# Nanobody substitutions at the YoeB interface

The target was the putative mRNA interferase YoeB from Bacteroidota.

Target sequence: MEDETYKLKYSDEYLNHLKKHLKSGQRKVLAKIDSLLDEIETHPTTGTGQVEPLKGYGERNVYSRRIDKKHRLTYEVFEEERYIEILSAYGHYE

Starting nanobody, numbered sequentially rather than by an antibody scheme: EVQLVESGGGVVQPGGSLRLSCAASGFTFALFNMYWYRQAAGIERELIARISFIGNTYYVDSVKGRFTISRDNSENTMYLQMNSLRAEDTGLYYCAKDGRASPGVVDYIWGQGTLVTVSS

Predicted complex (target, then binder):
């Protein structure tokens, strides 16, 4: 809250997902992604979207936030390096 | 190759206005958050404004109400309208783009900067 935010980095998969949402005119989805990225940049493990650490990534600090019923945003937090990789924004797992 | 080129800097009196531009190439501009930073002599670069890929804006307190960030995705260009300029606004102004995580040094992509001098 503060002059120290996390830097966001985007995977190719996320960028392809974002292109799909843009092409399909999913304005509410895009607005939610934008809101979640704002939160993640400053408080990556708290906030809206039912923040959950994801199992199955071993020691990686991977989290999920809800975009809507169909879609989740997933991202990995690198605390020491102070950056976050945005991994996906389309679909969800069960 | 990703390139960011700032322009529009100059010398202006206190209370004056300037409009900076950041011309972008080499990437799909519309997908990325974009940033303006400034650097006064002897100080690290500081964030002053951010505009998200859908156009939502953020400003640090010292420029709120005086500066307006905007983007034109059809022209691959971001702007900073600076009004009511003060001496403390003097510095090099840089645009920046979110990076992609990759091997090696991972940081923003920066332009070369445009100089703004506010002097009476």
């Amino acid at each position: 809250m503060e002059d120290e935010t996390y830097k966001l980095k985007y995977s190719d998969e996320y960028l392809n997902h974002l292109k799909k949402h843009l092409k399909s005119g999913q304005r509410k989805v895009l607005a939610k992604i934008d809101s979640l990225l704002d939160e993640i940049e400053t408080h990556p493990t708290t906030g809206t979207g039912q923040v959950e650490p994801l199992k199955g990534y071993g020691e990686r600090n991977v989290y999920s936030r809800r975009i809507d019923k169909k879609h989740r945003l997933t991202y990995e937090v690198f605390e020491e390096e102070r950056y976050i990789e945005i991994l996906s924004a389309y679909g969800h797992y069960e | 190759e990703v390139q960011l080129v700032e322009s529009g800097g100059g010398v202006v009196q206190p209370g004056g206005s300037l409009r900076l531009s950041c011309a972008a190439s080499g990437f799909t501009f519309a997908l990325f958050n974009m940033y303006w930073y400034r650097q006064a002599a002897g100080i690290e670069r500081e964030l002053i404004a951010r505009i998200s890929f859908i156009g939502n804006t953020y400003y640090v307190d010292s420029v709120k109400g005086r500066f307006t960030i905007s983007r034109d995705n059809s022209e691959n260009t971001m702007y900073l309208q600076m009004n009511s300029l003060r001496a403390e606004d003097t510095g090099l102004y840089y645009c920046a783009k979110d990076g992609r995580a990759s091997p090696g040094v991972v940081d923003y992509i920066w332009g070369q900067g445009t100089l703004v001098t506010v002097s009476s």

All structures and binding outcomes here were computed predictions, with no measured affinities behind them.

## CDR2 on the helices, CDR3 on the strands

The first mutant, p.Phe53Trp, was predicted to be severely damaging. In the parent, meaning the best design so far, Phe53 of CDR2 lay against Leu18, Leu30, Ile33 and Asp34 on the target's helices. With tryptophan, the nanobody could not be placed reliably, suggesting that the larger ring did not fit this mostly hydrophobic site.

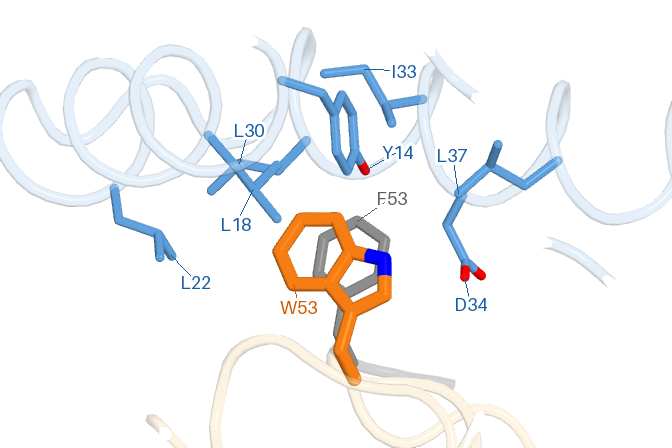
The p.Phe53Trp substitution is shown with the old side chain gray, the new one orange, and target residues, including Leu18, Leu30 and Ile33, blue. Only one of the repeated predictions is pictured each time, with dashes for its possible hydrogen bonds; only those that persist from model to model count as bonds in the text.

With p.Asp98Leu in CDR3, predicted binding was essentially unchanged, and the parent was kept. The aspartate had touched and hydrogen-bonded to target Tyr10, whereas leucine leaned on target Leu8. Target Lys7 lost its salt bridge to binder Asp107 but gained contact with binder Val106, so new packing may have offset the lost polar interactions.

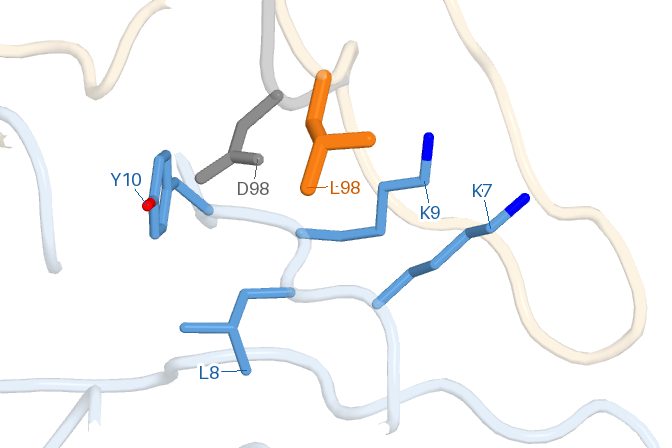
Binder p.Asp98Leu is shown beside target Lys7, Leu8, Lys9 and Tyr10.

The modelled interaction got weaker with p.Phe53Ile. Of the phenylalanine's partners, isoleucine retained only target Leu18. Binder Phe32 also lost contact with target Tyr10, and binder Asp107 its salt bridge to target Lys7. Hydrophobicity alone was apparently insufficient without the ring's reach and shape.

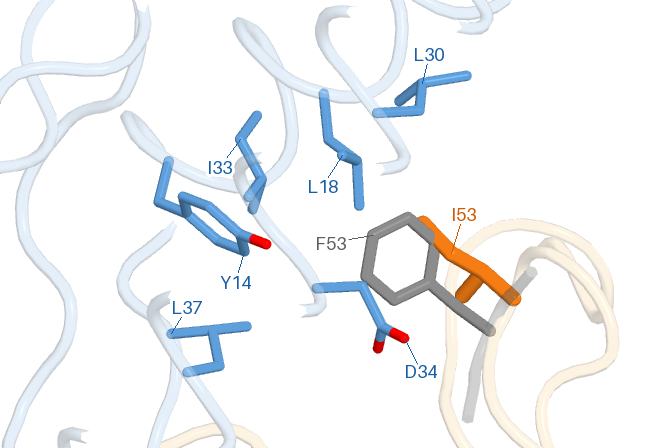
Binder p.Phe53Ile is shown with target Leu18, Leu30, Ile33 and Asp34.

The CDR3 substitution p.Ala101Trp was predicted to be tolerated, but offered no advantage and was not retained. Alanine had rested against target Glu85, while the indole lay against target Lys9 and Tyr83, seemingly an even trade on the strand surface.

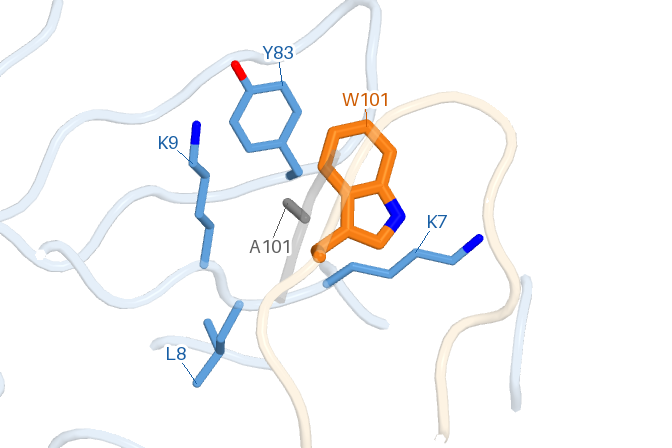
Binder p.Ala101Trp appears near target Lys9 and Tyr83, with the old binder superposed on the new pose.

## CDR1 and CDR2 along the helical face

Predicted binding was sharply reduced by p.Leu31Trp + p.Ser52Tyr. In the parent, Leu31 of CDR1 contacted target Leu15, Leu18 and Lys19, and Ser52 of CDR2 hydrogen-bonded to target Asp34. The mutant gave no dependable complex. Crowding by the aromatic rings was plausible, but neither substitution could be blamed individually.

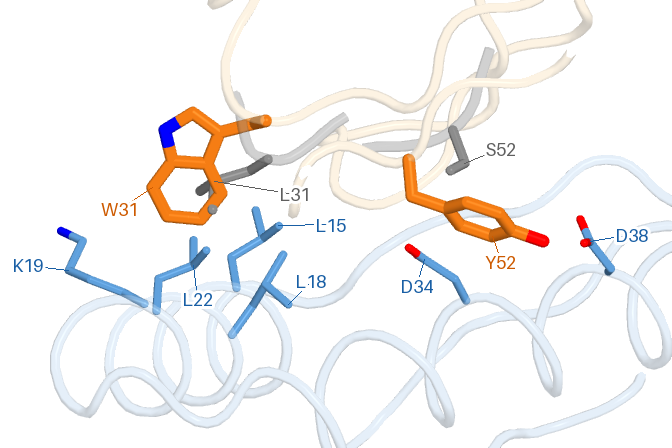
Binder p.Leu31Trp + p.Ser52Tyr is shown with target Leu15, Leu18, Lys19 and Asp34.

The p.Phe53His mutant was far inferior by the score. No trustworthy binding orientation emerged, so its contacts could not be read. Histidine kept a flat ring, but a smaller and more polar one, probably a poor match for target Leu18, Leu30 and Ile33.

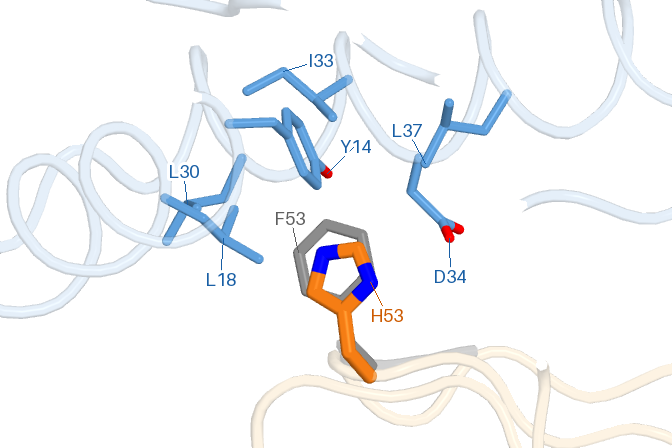
Binder p.Phe53His is drawn among target Leu18, Leu30, Ile33 and Leu37.

With p.Phe53Thr, the modelled interaction became much weaker. Placement was again uncertain, and a short, hydroxyl-bearing side chain presumably could not cover the nonpolar patch that phenylalanine had occupied. Taken together, the replacements suggested that size, shape and hydrophobicity all mattered here. The starting design remained the parent.

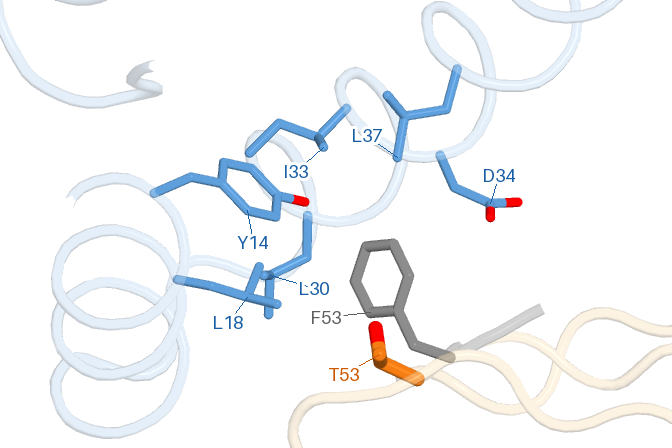
Binder p.Phe53Thr is shown with target Leu18, Leu30, Ile33 and Asp34.

The pair p.Phe32Tyr + p.Gly104Val was predicted to be advantageous and became the new parent. In CDR1, Tyr32 preserved the phenylalanine's packing against target Tyr10 and Leu15, while CDR3 position 104 made no persistent target contact before or after. A new main-chain hydrogen bond joined binder Gly99 to target Leu8. CDR3 may have settled better along the strand, although the two substitutions' contributions could not be separated.

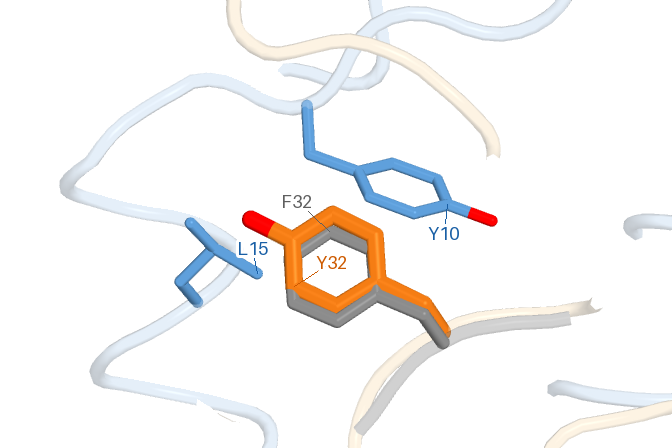
Binder p.Phe32Tyr is shown beside target Tyr10 and Leu15.

## The middle of CDR3 and the CDR1 contact

Predicted binding improved with p.Val105Gly, which was carried forward. Neither valine nor glycine at this CDR3 position touched the target consistently, so direct contacts did not explain the gain. Glycine might have allowed a more comfortable loop conformation.

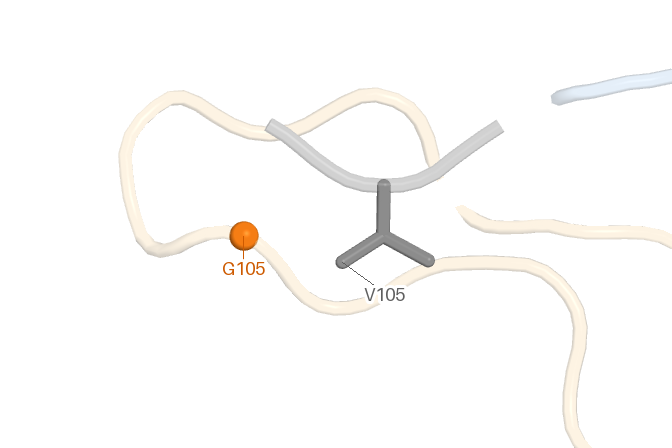
Binder p.Val105Gly is shown with the old binder superposed on the new pose and no target residue near enough to draw.

Back in CDR1, p.Leu31Lys was predicted to be highly damaging. Leucine had packed against target Leu15, Leu18 and Lys19, whereas the lysine mutant could not be docked with confidence. A positive charge next to target Lys19, on an otherwise greasy patch, was a likely cause.

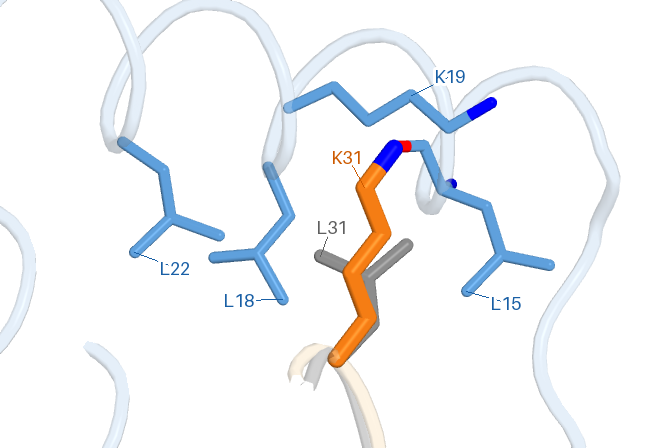
Binder p.Leu31Lys is overlaid on the earlier design's pose, near target Leu15, Leu18 and Lys19.

## CDR3 along the target's strands

The p.Ala101Leu substitution reduced predicted binding. In the current parent, Ala101 touched target Lys9 and Glu85 and shared a main-chain hydrogen bond with target Tyr10. Leucine instead contacted target Lys9 and Tyr83. Binder Val106 gained packing against target Tyr83 and binder Asp107 a salt bridge to target Lys7, but binder Gly99 lost its backbone bond to target Tyr10, and binder Arg100 its salt bridge to target Asp12. Since tryptophan had been tolerated in the earlier parent, disturbed backbone pairing seemed a better explanation than bulk alone.

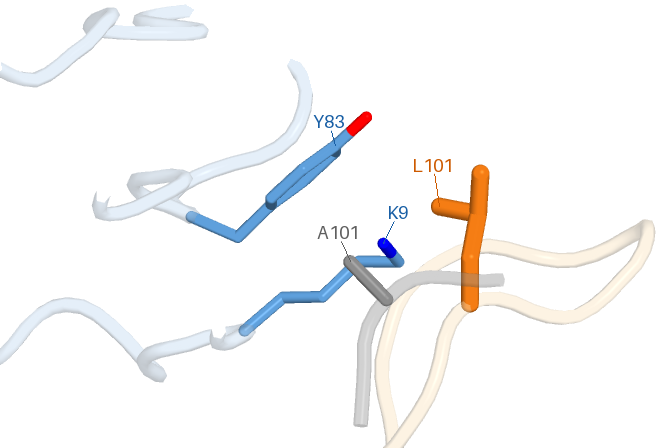
Binder p.Ala101Leu appears beside target Lys9 and Tyr83, with the old binder superposed on the new pose.

For p.Asp98Glu, the modelled interaction was much weaker. Glutamate kept the packing and hydrogen bond with target Tyr10 and, like aspartate, sat near the similarly charged target Glu41. However, it no longer touched target Leu8, which also lost its backbone bond to binder Gly99. New contacts from binder Ala101 to target Ser11 and binder Val106 to target Lys9 did not compensate. The longer acid may have displaced the loop, though the contacts only partly explained so large a loss.

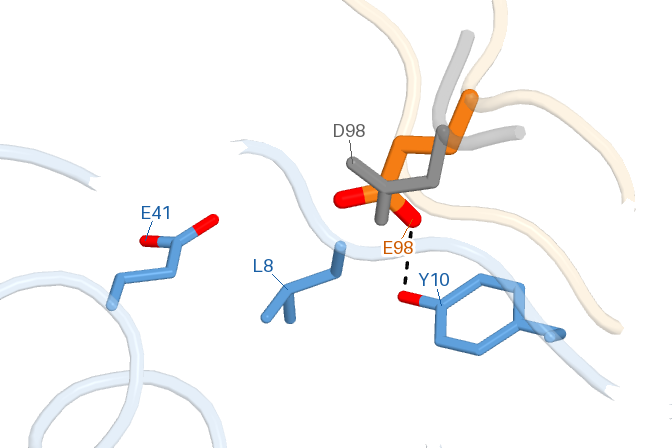
Binder p.Asp98Glu is shown with target Leu8, Tyr10 and Glu41.

The p.Tyr108Gly mutant was inferior by the score, so the parent stood. Tyrosine had lain against target Lys7, which glycine scarcely reached, and the nanobody shifted. Binder Asp98 left target Leu8 and Tyr10 for Lys7, binder Asp107 made a backbone hydrogen bond to that same lysine, and binder Arg100 met target Thr5. The ring probably helped hold CDR3 in position along the strand.

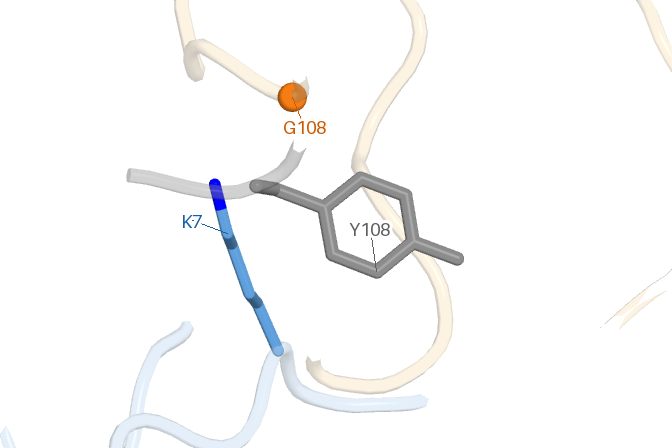
Binder p.Tyr108Gly appears beside target Lys7, with the old binder superposed on the new pose.

With p.Pro103Asp, the modelled interaction got stronger, and this mutant became the parent. Proline had made no lasting target contact, but binder Asp103 and Gly105 now both formed backbone hydrogen bonds to target Lys9. Binder Val106 packed against target Tyr83 and binder Asp107 paired with target Lys7, although binder Arg50 lost a salt bridge to target Asp38. The aspartate formed no salt bridge itself, so release from proline's backbone constraint may have mattered more than charge.

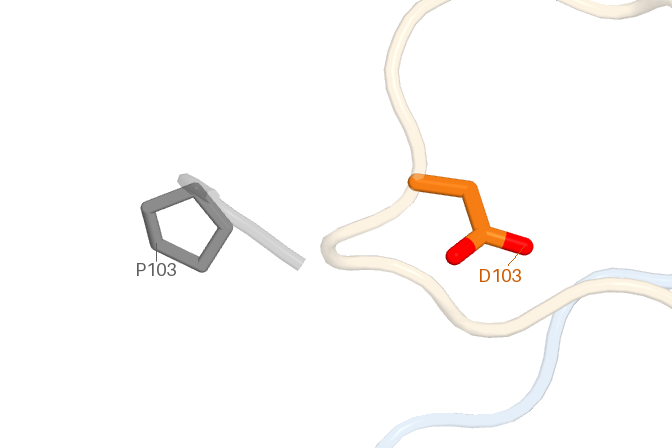
Binder p.Pro103Asp is shown with the old binder superposed on the new pose and no target residue near enough to draw.

## Around the target's Leu15 and the adjoining strand

In CDR1, p.Leu31Glu left predicted binding about the same and was not adopted. Glutamate preserved the packing against target Leu15 and Leu18 and turned the contact with target Lys19 into a salt bridge. Binder Arg50 regained its bridge to target Asp38, while binder Tyr58 and Arg100 touched target Met1 and Leu15, respectively. Charge pairing may have repaid the cost of placing an acid beside leucines, something the earlier lysine could not do.

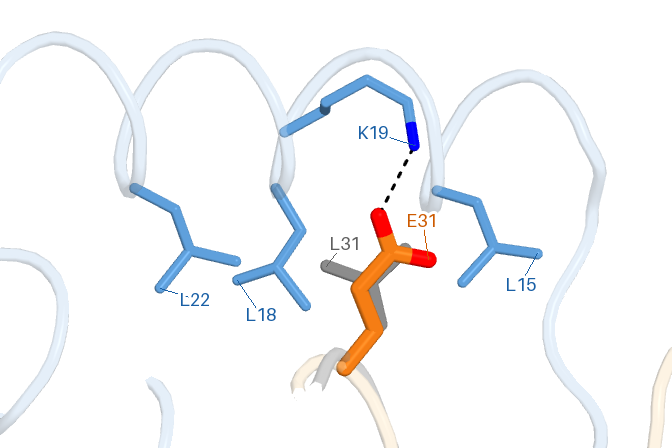
Binder p.Leu31Glu is shown with target Leu15, Leu18, Lys19 and Leu22.

The CDR3 substitution p.Arg100Tyr was predicted to be tolerated, without displacing the parent. Arginine's salt bridge to target Asp12 gave way to a hydrogen bond, with added packing against target Asp12 and Leu15. The two arrangements appeared roughly equivalent.

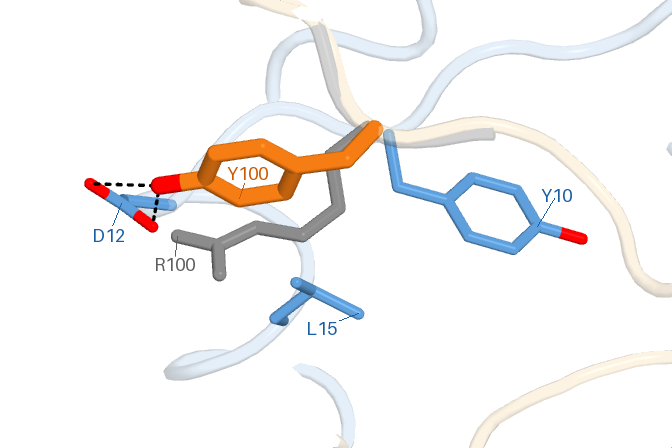
Binder p.Arg100Tyr is shown near target Tyr10, Asp12 and Leu15.

The p.Gly99Ala mutant was about level with the parent by the score, and glycine was kept. Glycine had made main-chain hydrogen bonds to target Leu8 and Tyr10; alanine retained the latter and touched target Lys9. Binder Tyr35 lost its hydrogen bond to target Glu41, and binder Asp98 lost both its packing against target Leu8 and its unfavorable proximity to target Glu41. With binder Arg50 again bridging to target Asp38, gains and losses seemingly cancelled.

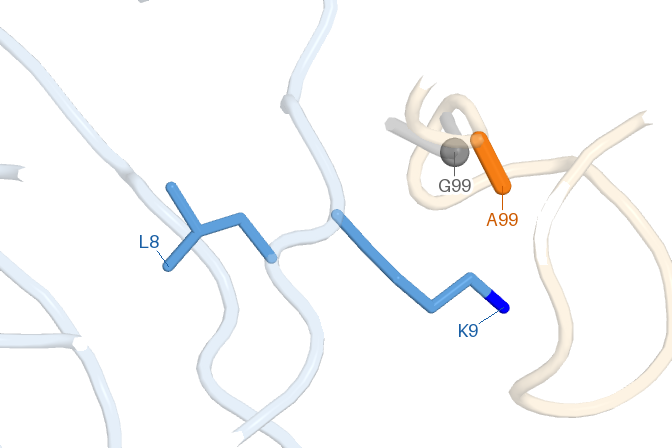
Binder p.Gly99Ala is shown beside target Leu8 and Lys9.

## The whole interface

The best design carried p.Phe32Tyr + p.Pro103Asp + p.Gly104Val + p.Val105Gly. It was far superior to the start by the score, and its interface was predicted with confidence.

Final sequence: EVQLVESGGGVVQPGGSLRLSCAASGFTFALYNMYWYRQAAGIERELIARISFIGNTYYVDSVKGRFTISRDNSENTMYLQMNSLRAEDTGLYYCAKDGRASDVGVDYIWGQGTLVTVSS

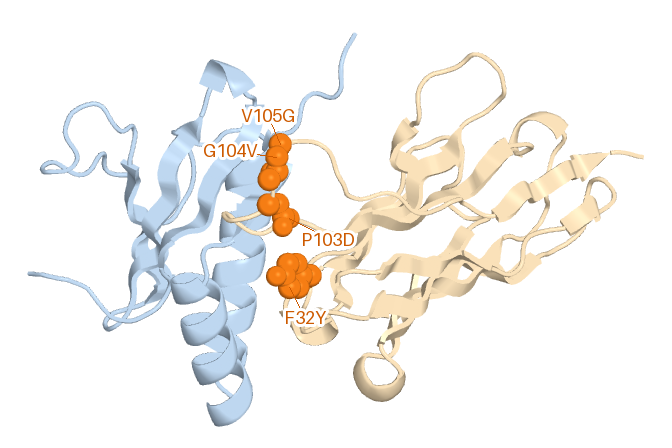
The whole final complex is shown with the target pale blue, the binder pale orange, and side chains that differ from the start as orange spheres.

On the helices, the predictions favored phenylalanine at binder position 53, against target Leu18, Leu30 and Ile33. Around it, binder Ile54 added packing, binder Ser52 and Asn56 hydrogen-bonded to target Asp34, and binder Tyr35 and Arg50 engaged target Glu41, though none of these was varied alone. Binder position 31 suited leucine or glutamate, and an aromatic ring at 32 covered target Tyr10 and Leu15.

On the strands, the predictions favored a CDR3 able to form backbone hydrogen bonds along target Leu8 to Tyr10, with binder Asp103 and Gly105 in the loop and binder Tyr108 against target Lys7. Binder positions 98 to 101 each accepted an alternative, without gain. The changes to avoid, by these predictions, were replacing Phe53, putting lysine at 31, enlarging 31 and 52 together, stripping the side chain from 108, and introducing Glu98 or Leu101, both of which cost backbone pairing with the target.